# Side-chain changes in a minibinder against a metal-binding protein

The target is a metal-binding protein, or possibly one domain of it.

Target sequence: MGERTEILVCIKCKRGTDVTDDGERPGQRLFDELQARGLPEGLDLRAVECLQNCDSGCSVALRGGGDKWTYLYGNLHEASHLDTLIEGAALYHETSDGLIPWRTRPEHFKRNCIARIPPLEDNNG

Starting minibinder sequence: NNPMRQEMIKIVKIRIKELEKIFDILDKEMEKNKDPDDEELLEILFIVGRRIMSLKEILRILQ

A model of the two together, with the target as the first chain:
Amino acid sequence: MGERTEILVCIKCKRGTDVTDDGERPGQRLFDELQARGLPEGLDLRAVECLQNCDSGCSVALRGGGDKWTYLYGNLHEASHLDTLIEGAALYHETSDGLIPWRTRPEHFKRNCIARIPPLEDNNG
Amino acid sequence: NNPMRQEMIKIVKIRIKELEKIFDILDKEMEKNKDPDDEELLEILFIVGRRIMSLKEILRILQ
């Protein structure tokens, strides 16, 4: 099973303003729609309850093991960005270091990167 | 429709547009650049992108 790519979706995301008391949060709906869509081989979906990114709408992290950069993206909407996430995560999965080449990087990922976290293994030579 | 709030909205929108122009220039240069290790341009892009995201959130709150 080697290295897998995890798509971490914040399920508590309110996307700023659109949460009903009894309704599904946008982050939870993003998670559910990704799960229903089914992911390509090697990609795993994981729910997280990180609230630190409320400023950036719905947020998702891509993580692929100790050798890869971890990327945190925001402003994601379940109605608009399912294809972008799946395609972008597949591109991320294919890299050795988590760095999608700029020319092939989805436009949303170019413009909505909240943070990037260096690999745990700094000595990649 | 507070006049102070409307003035702040105007200022924030101008700043977003200026930063978007910078981002677009750098985006085009990165697409032309055959050196995938141009980390200076990437760092500037990342900084500008974060700044735009922050200003858009301010704008959302003001509106």

All structures and binding effects described here are computational predictions, not experimental observations.

## Arg50Ile

Replacing Arg50 in the binder's second helix with isoleucine is expected to leave affinity about the same. A long, positively charged side chain gives way to a compact hydrophobic one. Neither this variant nor the starting sequence can be placed reliably on the target, so neither residue has an identifiable partner. The starting sequence remains the working design, the best so far and the basis for comparison.

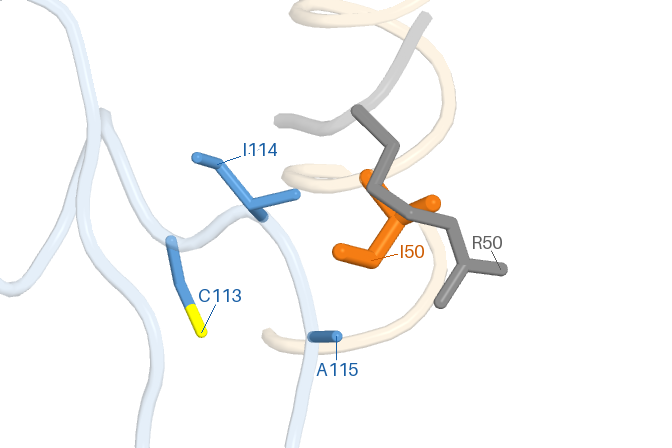
Arg50Ile, with the old side chain in gray, the new one in orange, and target Cys113, Ile114 and Ala115 in blue. In every panel, a dashed line is a polar contact in that particular model; the text counts only contacts that most of the models share.

## Met30Leu and Phe46Val

Met30Leu in helix 1, combined with Phe46Val in helix 2, is predicted to diminish binding. Both binder positions stay hydrophobic, but leucine is less flexible than methionine, and valine is smaller and less suited to a helix than phenylalanine. With the binding geometry still uncertain, the loss cannot be traced to either change, and neither is kept.

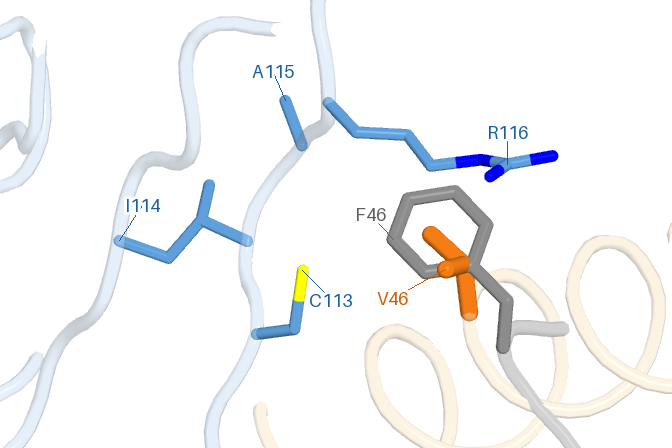
Phe46Val, shown with target Cys113, Ile114, Ala115 and Arg116.

## Phe23Ile and Glu57Lys

Together, Phe23Ile and Glu57Lys are expected to hurt. The first removes a flat aromatic ring from helix 1, and the second turns a negative charge on helix 2 positive. Either shape or charge could be responsible, and there are no dependable contacts to distinguish them. The working design stands.

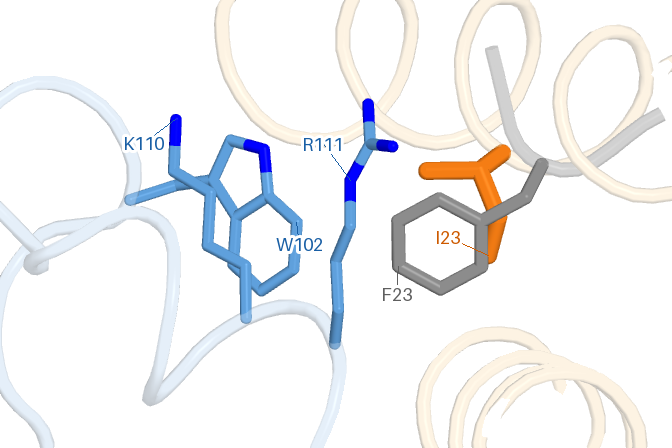
Phe23Ile, with Trp102, Lys110 and Arg111 of the target.

## Asp27Arg and Glu57Tyr

A variant carrying Asp27Arg in helix 1 and Glu57Tyr in helix 2 is expected to reduce affinity. Each helix trades an acidic residue for a bulkier one, and the binder becomes more positive. That could be unfavorable near the target's lysines and arginines, although the modelled complex is too uncertain to show it. The pair is set aside.

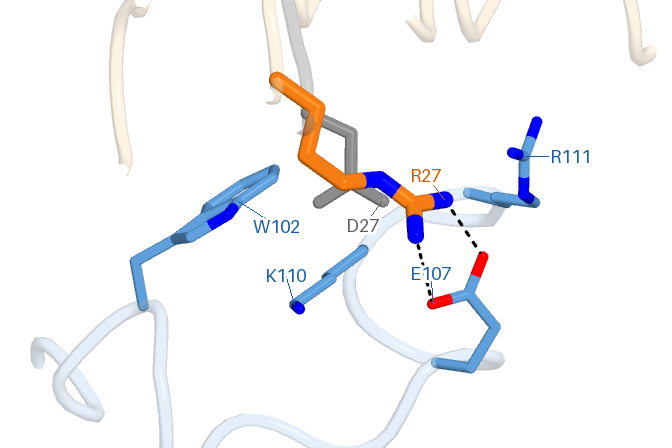
Asp27Arg and target residues Trp102, Glu107, Lys110 and Arg111.

## Glu31Leu and Leu42Arg

Introducing Glu31Leu with Leu42Arg is predicted to diminish binding. Helix 1 exchanges a charge for a hydrophobic group, while helix 2 does the reverse. A lost ion pair or a charge placed in nonpolar surroundings could be costly, but both ideas are conjecture without a settled binding mode. Neither change is retained.

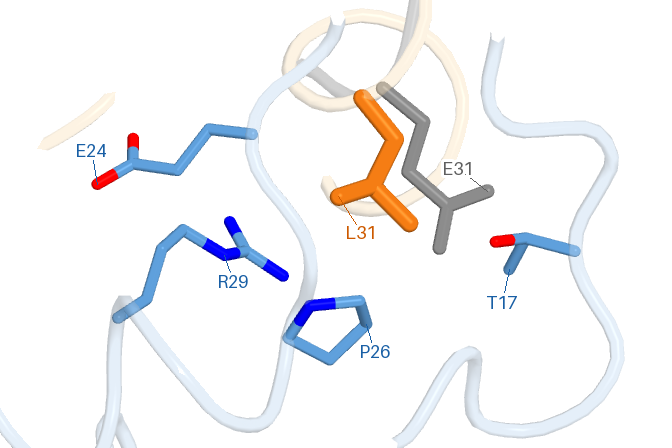
Glu31Leu, with the previous binder overlaid on the new pose and target Thr17, Glu24, Pro26 and Arg29 drawn.

## Phe23Asp and Gly49Asp

Phe23Asp and Gly49Asp, which put an aspartate into each binder helix, are expected to hurt. Aspartate offers little of phenylalanine's packing surface, and it adds bulk and charge where glycine has no side chain. Burying a carboxylate is generally expensive, though the uncertain structure cannot show whether that happens here. The variant is dropped.

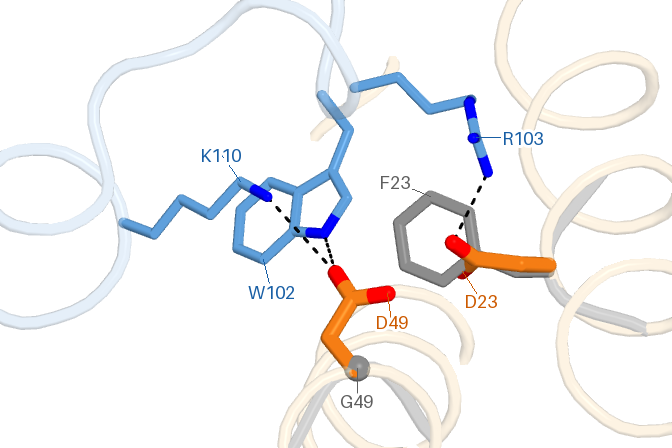
Phe23Asp and Gly49Asp with target Trp102, Arg103 and Lys110, the previous binder superimposed on the new pose.

## Glu31Arg

On its own, Glu31Arg is expected to reduce affinity. This charge reversal lies late in helix 1, at the position that also loses its acid in the unfavorable Glu31Leu pairing. The two results suggest that a negative charge is useful here, although no target partner can yet be named. The working design keeps its glutamate.

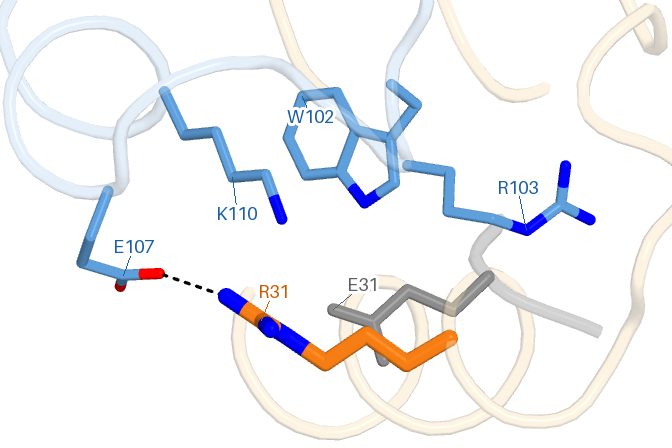
Glu31Arg, shown with target Trp102, Arg103, Glu107 and Lys110.

## Gly49Trp and Arg60Leu

Two changes in helix 2, Gly49Trp and Arg60Leu, are jointly predicted to diminish binding. The smallest residue becomes the largest, and a charged hydrogen-bond donor near the binder's C-terminus becomes nonpolar. The extra hydrophobic surface does not yield a well-defined complex, so the cause stays unresolved. Both changes are discarded.

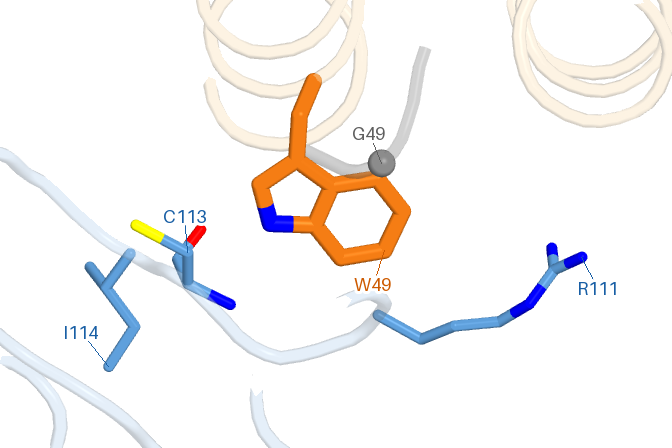
Gly49Trp, with Arg111, Cys113 and Ile114 of the target.

## Met53Val

Met53Val, in helix 2, is expected to make little difference to binding. Valine is shorter and more rigid than methionine but preserves the position's hydrophobic character. The binder's placement is ambiguous with either residue, and the working design retains methionine.

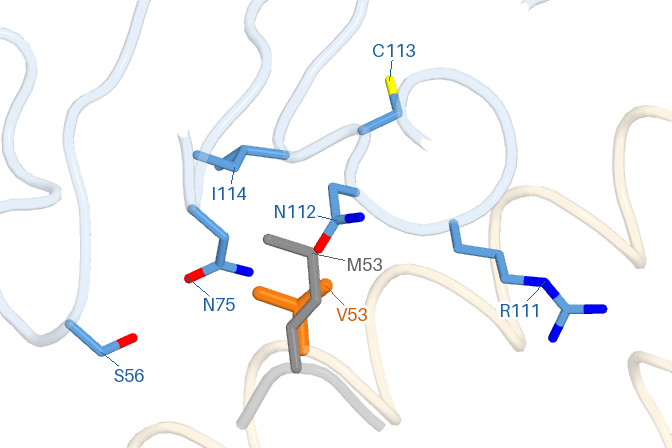
Met53Val and target residues Ser56, Asn75, Arg111, Asn112, Cys113 and Ile114.

## Asp24Ile and Leu45Ile

Pairing Asp24Ile with Leu45Ile is expected neither to help nor to hurt appreciably. The first removes a charge from helix 1, while the second moves the branch point of a hydrophobic side chain in helix 2. Both may be tolerated, or their effects may cancel, and no reliable contacts settle the question. Neither is adopted.

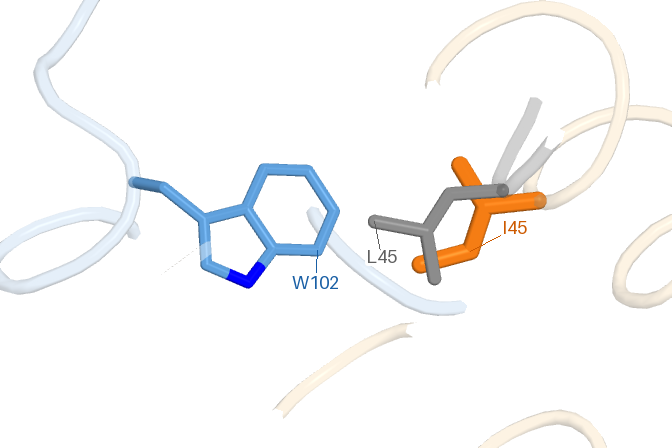
Leu45Ile, shown with target Trp102.

## Phe46Gln

With Phe46Gln in helix 2, predicted binding stays about level. A polar amide replaces the aromatic ring, suggesting that the ring adds little while the binder lacks a defined position on the target. This also cautions against blaming the earlier Met30Leu and Phe46Val result simply on the missing ring. Phe46 stays.

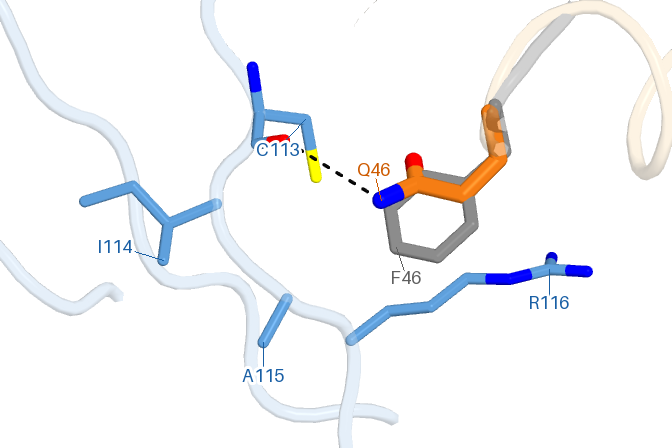
Phe46Gln, with target Cys113, Ile114, Ala115 and Arg116.

## Phe23Tyr and Asp24Trp

The neighboring helix 1 changes Phe23Tyr and Asp24Trp are expected to reduce affinity. Tyrosine keeps the ring but adds a hydroxyl, and tryptophan puts a large indole in place of a small acid. Crowding is one possible cause, although the geometry is too doubtful to confirm it. The working design is unchanged.

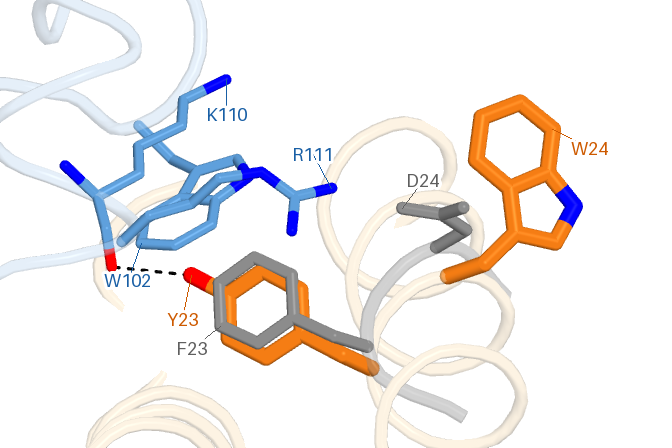
Phe23Tyr and Asp24Trp, shown with target Trp102, Lys110 and Arg111.

## Phe23Ile and Asp27Met

Combining Phe23Ile with Asp27Met is predicted to diminish binding. These positions lie about a turn apart, so one face of helix 1 loses both a ring and a negative charge. Every variant so far that alters either position fares poorly, but each carries a second change and none offers trustworthy contacts. Both original residues stay.

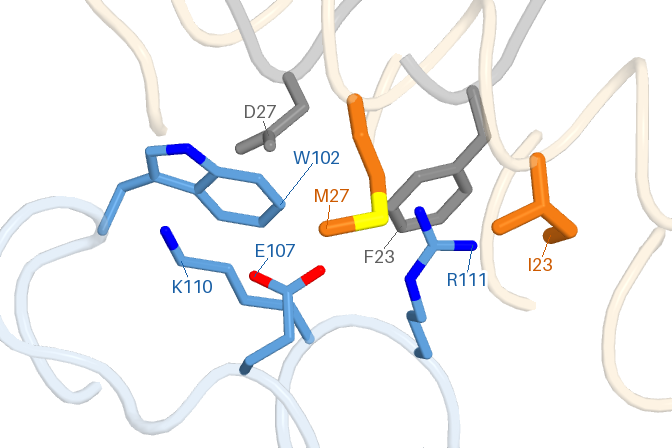
Asp27Met and Phe23Ile, with Trp102, Glu107, Lys110 and Arg111 of the target.

## Asp24Ala and Met30His

Asp24Ala and Met30His, both in helix 1, are expected to hurt. Alanine generally suits a helix, and an earlier variant loses Asp24 without a net penalty. Suspicion therefore leans toward the exchange of flexible methionine for a polar ring, though that change is not isolated and the complex remains ill-defined. The starting sequence is still the working design.

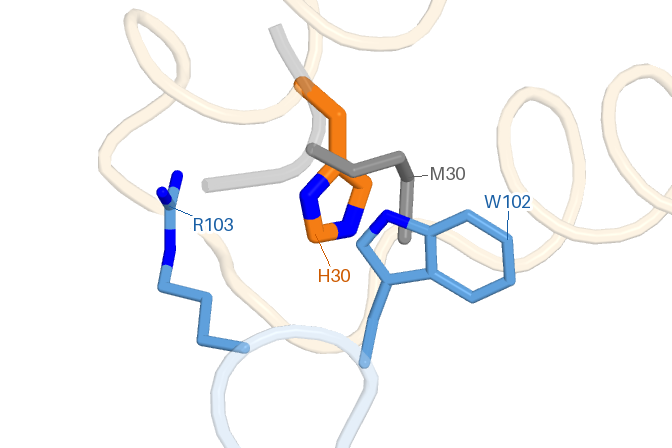
Met30His and target residues Trp102 and Arg103.

## Asp37Asn and Met53Ile

Asp37Asn, in the loop between the binder's helices, and Met53Ile, in helix 2, are together predicted to boost binding greatly. The binder now takes a well-defined position on the target. Its Asn37 hydrogen-bonds to the backbone of target Leu99, Ile100 and Trp102, rests against Pro101, and also hydrogen-bonds to Arg105. Binder Ile53 lies against target Asn112 and Ile114.

Asparagine's amide can donate hydrogen bonds to backbone carbonyls, which aspartate's carboxylate cannot, and this plausibly explains its fit to the target loop. Isoleucine may offer a firm hydrophobic surface with more reach than valine, which makes little difference at the same position. The gain cannot be divided between the changes, and both enter the working design.

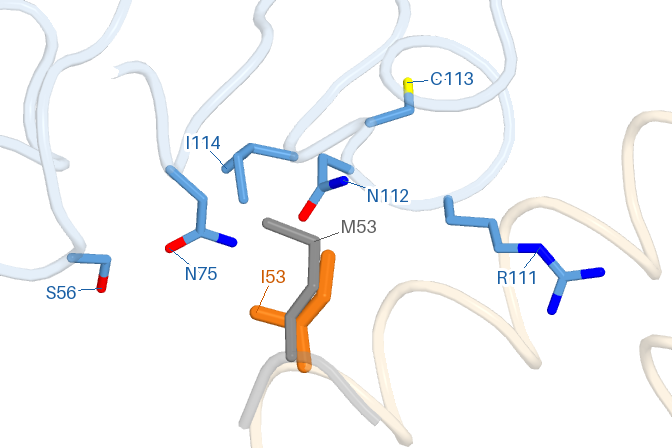
Met53Ile, shown with target Ser56, Asn75, Arg111, Asn112, Cys113 and Ile114.

## Asp27Met and Leu42Ile

Against the updated working design, Asp27Met in helix 1 with Leu42Ile in helix 2 is expected to reduce affinity. Binder Asp27 forms a hydrogen bond with target Trp102 and a salt bridge with Lys110, whereas methionine only lies against them. Position 42 touches Trp102 as either leucine or isoleucine.

Elsewhere, binder Phe23 loses its packing against Trp102, and binder Glu31 loses its salt bridge to Lys110. Binder Pro36 gains contact with target Arg103 but gives up a backbone hydrogen bond to Trp102. The pattern suggests that nonpolar contact is a poor substitute for this polar network, although Leu42Ile may contribute. Neither change is kept.

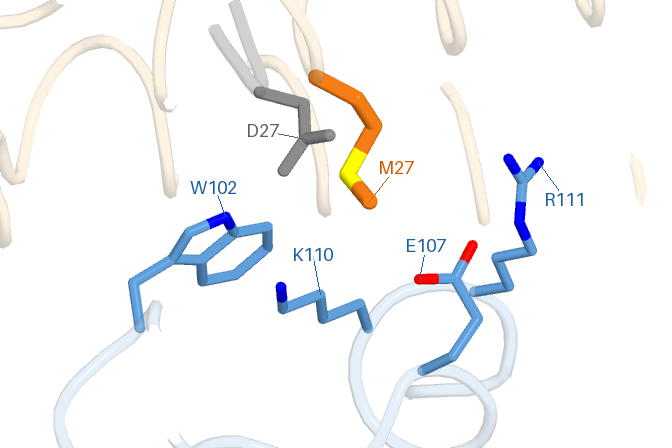
Asp27Met, with target Trp102, Glu107, Lys110 and Arg111.

## Glu39Pro

Glu39Pro, near the start of helix 2, is expected to help. The binder's glutamate forms a salt bridge with target Arg116, while proline only grazes that residue, so the contacts do not explain the gain. Proline is often comfortable in a helix's first turn, and its rigidity might steady the adjacent loop carrying Asn37. Pro39 joins the working design.

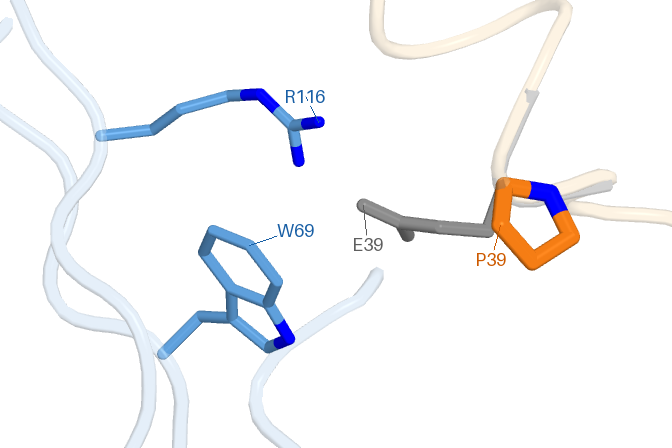
Glu39Pro and target residues Trp69 and Arg116.

## Glu18Arg and Ile61Lys

Adding Glu18Arg in helix 1 and Ile61Lys near the end of helix 2 is expected to enhance affinity. Binder Ile61 has no consistent target partner, but lysine reaches a salt bridge with Asp55 in a target loop. Position 18 makes no lasting contact with the target before or after. The new ion pair is the more direct explanation, although Arg18 could act through overall charge or helix stability. Both changes are carried forward.

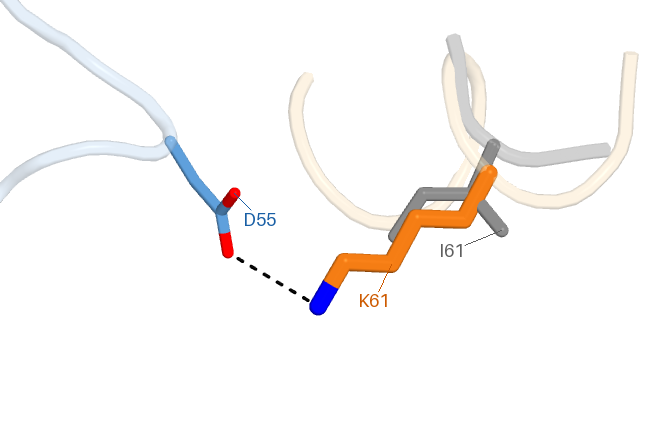
Ile61Lys, shown with target Asp55.

## Asn37Thr and Leu45Tyr

Asn37Thr in the loop, together with Leu45Tyr in helix 2, is predicted to diminish binding sharply. In the working design, Asn37 hydrogen-bonds to target Arg105 and the backbone of Leu99 and Ile100, and touches Pro101. Binder Leu45 sits against target Trp102. After the changes, the binder can no longer be placed with confidence.

Threonine is shorter and lacks the amide, so it may fail to reproduce those hydrogen bonds, while tyrosine may crowd Trp102. Either or both could account for the loss, and the working design keeps Asn37 and Leu45.

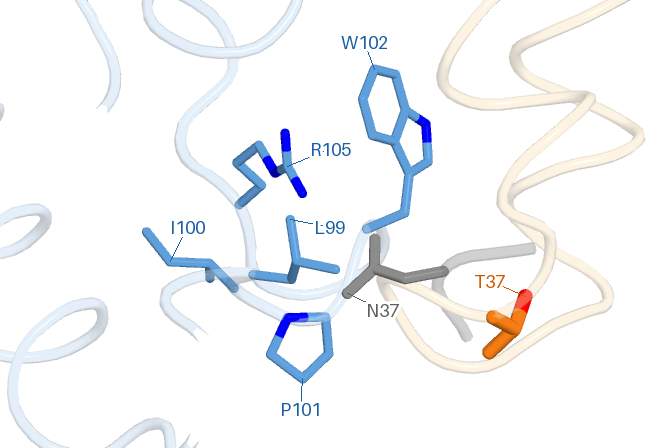
Asn37Thr, with the variant overlaid on the earlier design's pose and target Leu99, Ile100, Pro101, Trp102 and Arg105 drawn.

## The resulting design

The best design overall carries Glu18Arg, Asp37Asn, Glu39Pro, Met53Ile and Ile61Lys. It is predicted to bind far better than the starting sequence, through a confidently modelled interface.

Final sequence: NNPMRQEMIKIVKIRIKRLEKIFDILDKEMEKNKDPNDPELLEILFIVGRRIISLKEILRKLQ

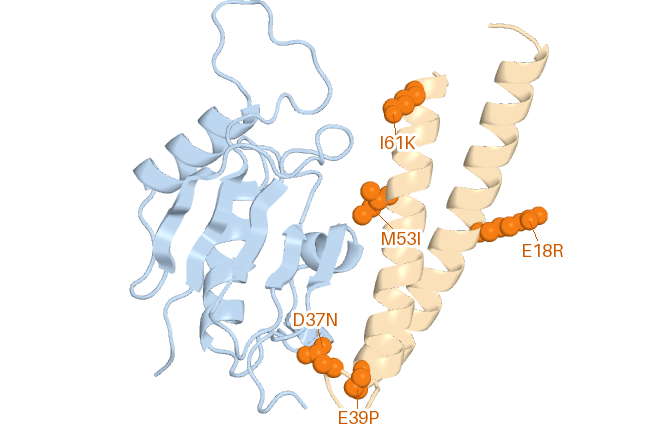
The whole final complex, with the target in pale blue, the binder in pale orange, and side chains that differ from the start as orange spheres.

## What this target wants from a binder

The predictions favor a binder loop that hydrogen-bonds to the target backbone between Leu99 and Trp102, using an amide side chain at position 37 and the backbone of Pro36. They also favor hydrophobic residues around target Trp102, supplied by binder Phe23, Met30, Leu42 and Leu45.

Complementary charges border this patch. Binder Asp27 and Glu31 pair with target Lys110, and binder Asp24 with target Arg111. At the far end of helix 2, Lys61 pairs with target Asp55, while binder Arg60 hydrogen-bonds to that residue's backbone and binder Glu57 to target Ser56.

The middle of helix 2 covers the target from Asn112 to Arg116, with Phe46 and Ile53 providing nonpolar packing and Arg50 hydrogen-bonding to the backbone of target Ile114. Positions 46 and 50 tolerate single changes in the poorly placed starting design, so their importance in the final interface is uncertain. Proline is favored over glutamate at position 39, even at the cost of a salt bridge.

The predictions argue against a positive charge at binder position 31. More tentatively, because the evidence comes from paired changes, they discourage replacing Asn37, removing the acids at 27 and 57, enlarging Gly49, or putting charged or bulkier residues into the hydrophobic cluster around target Trp102.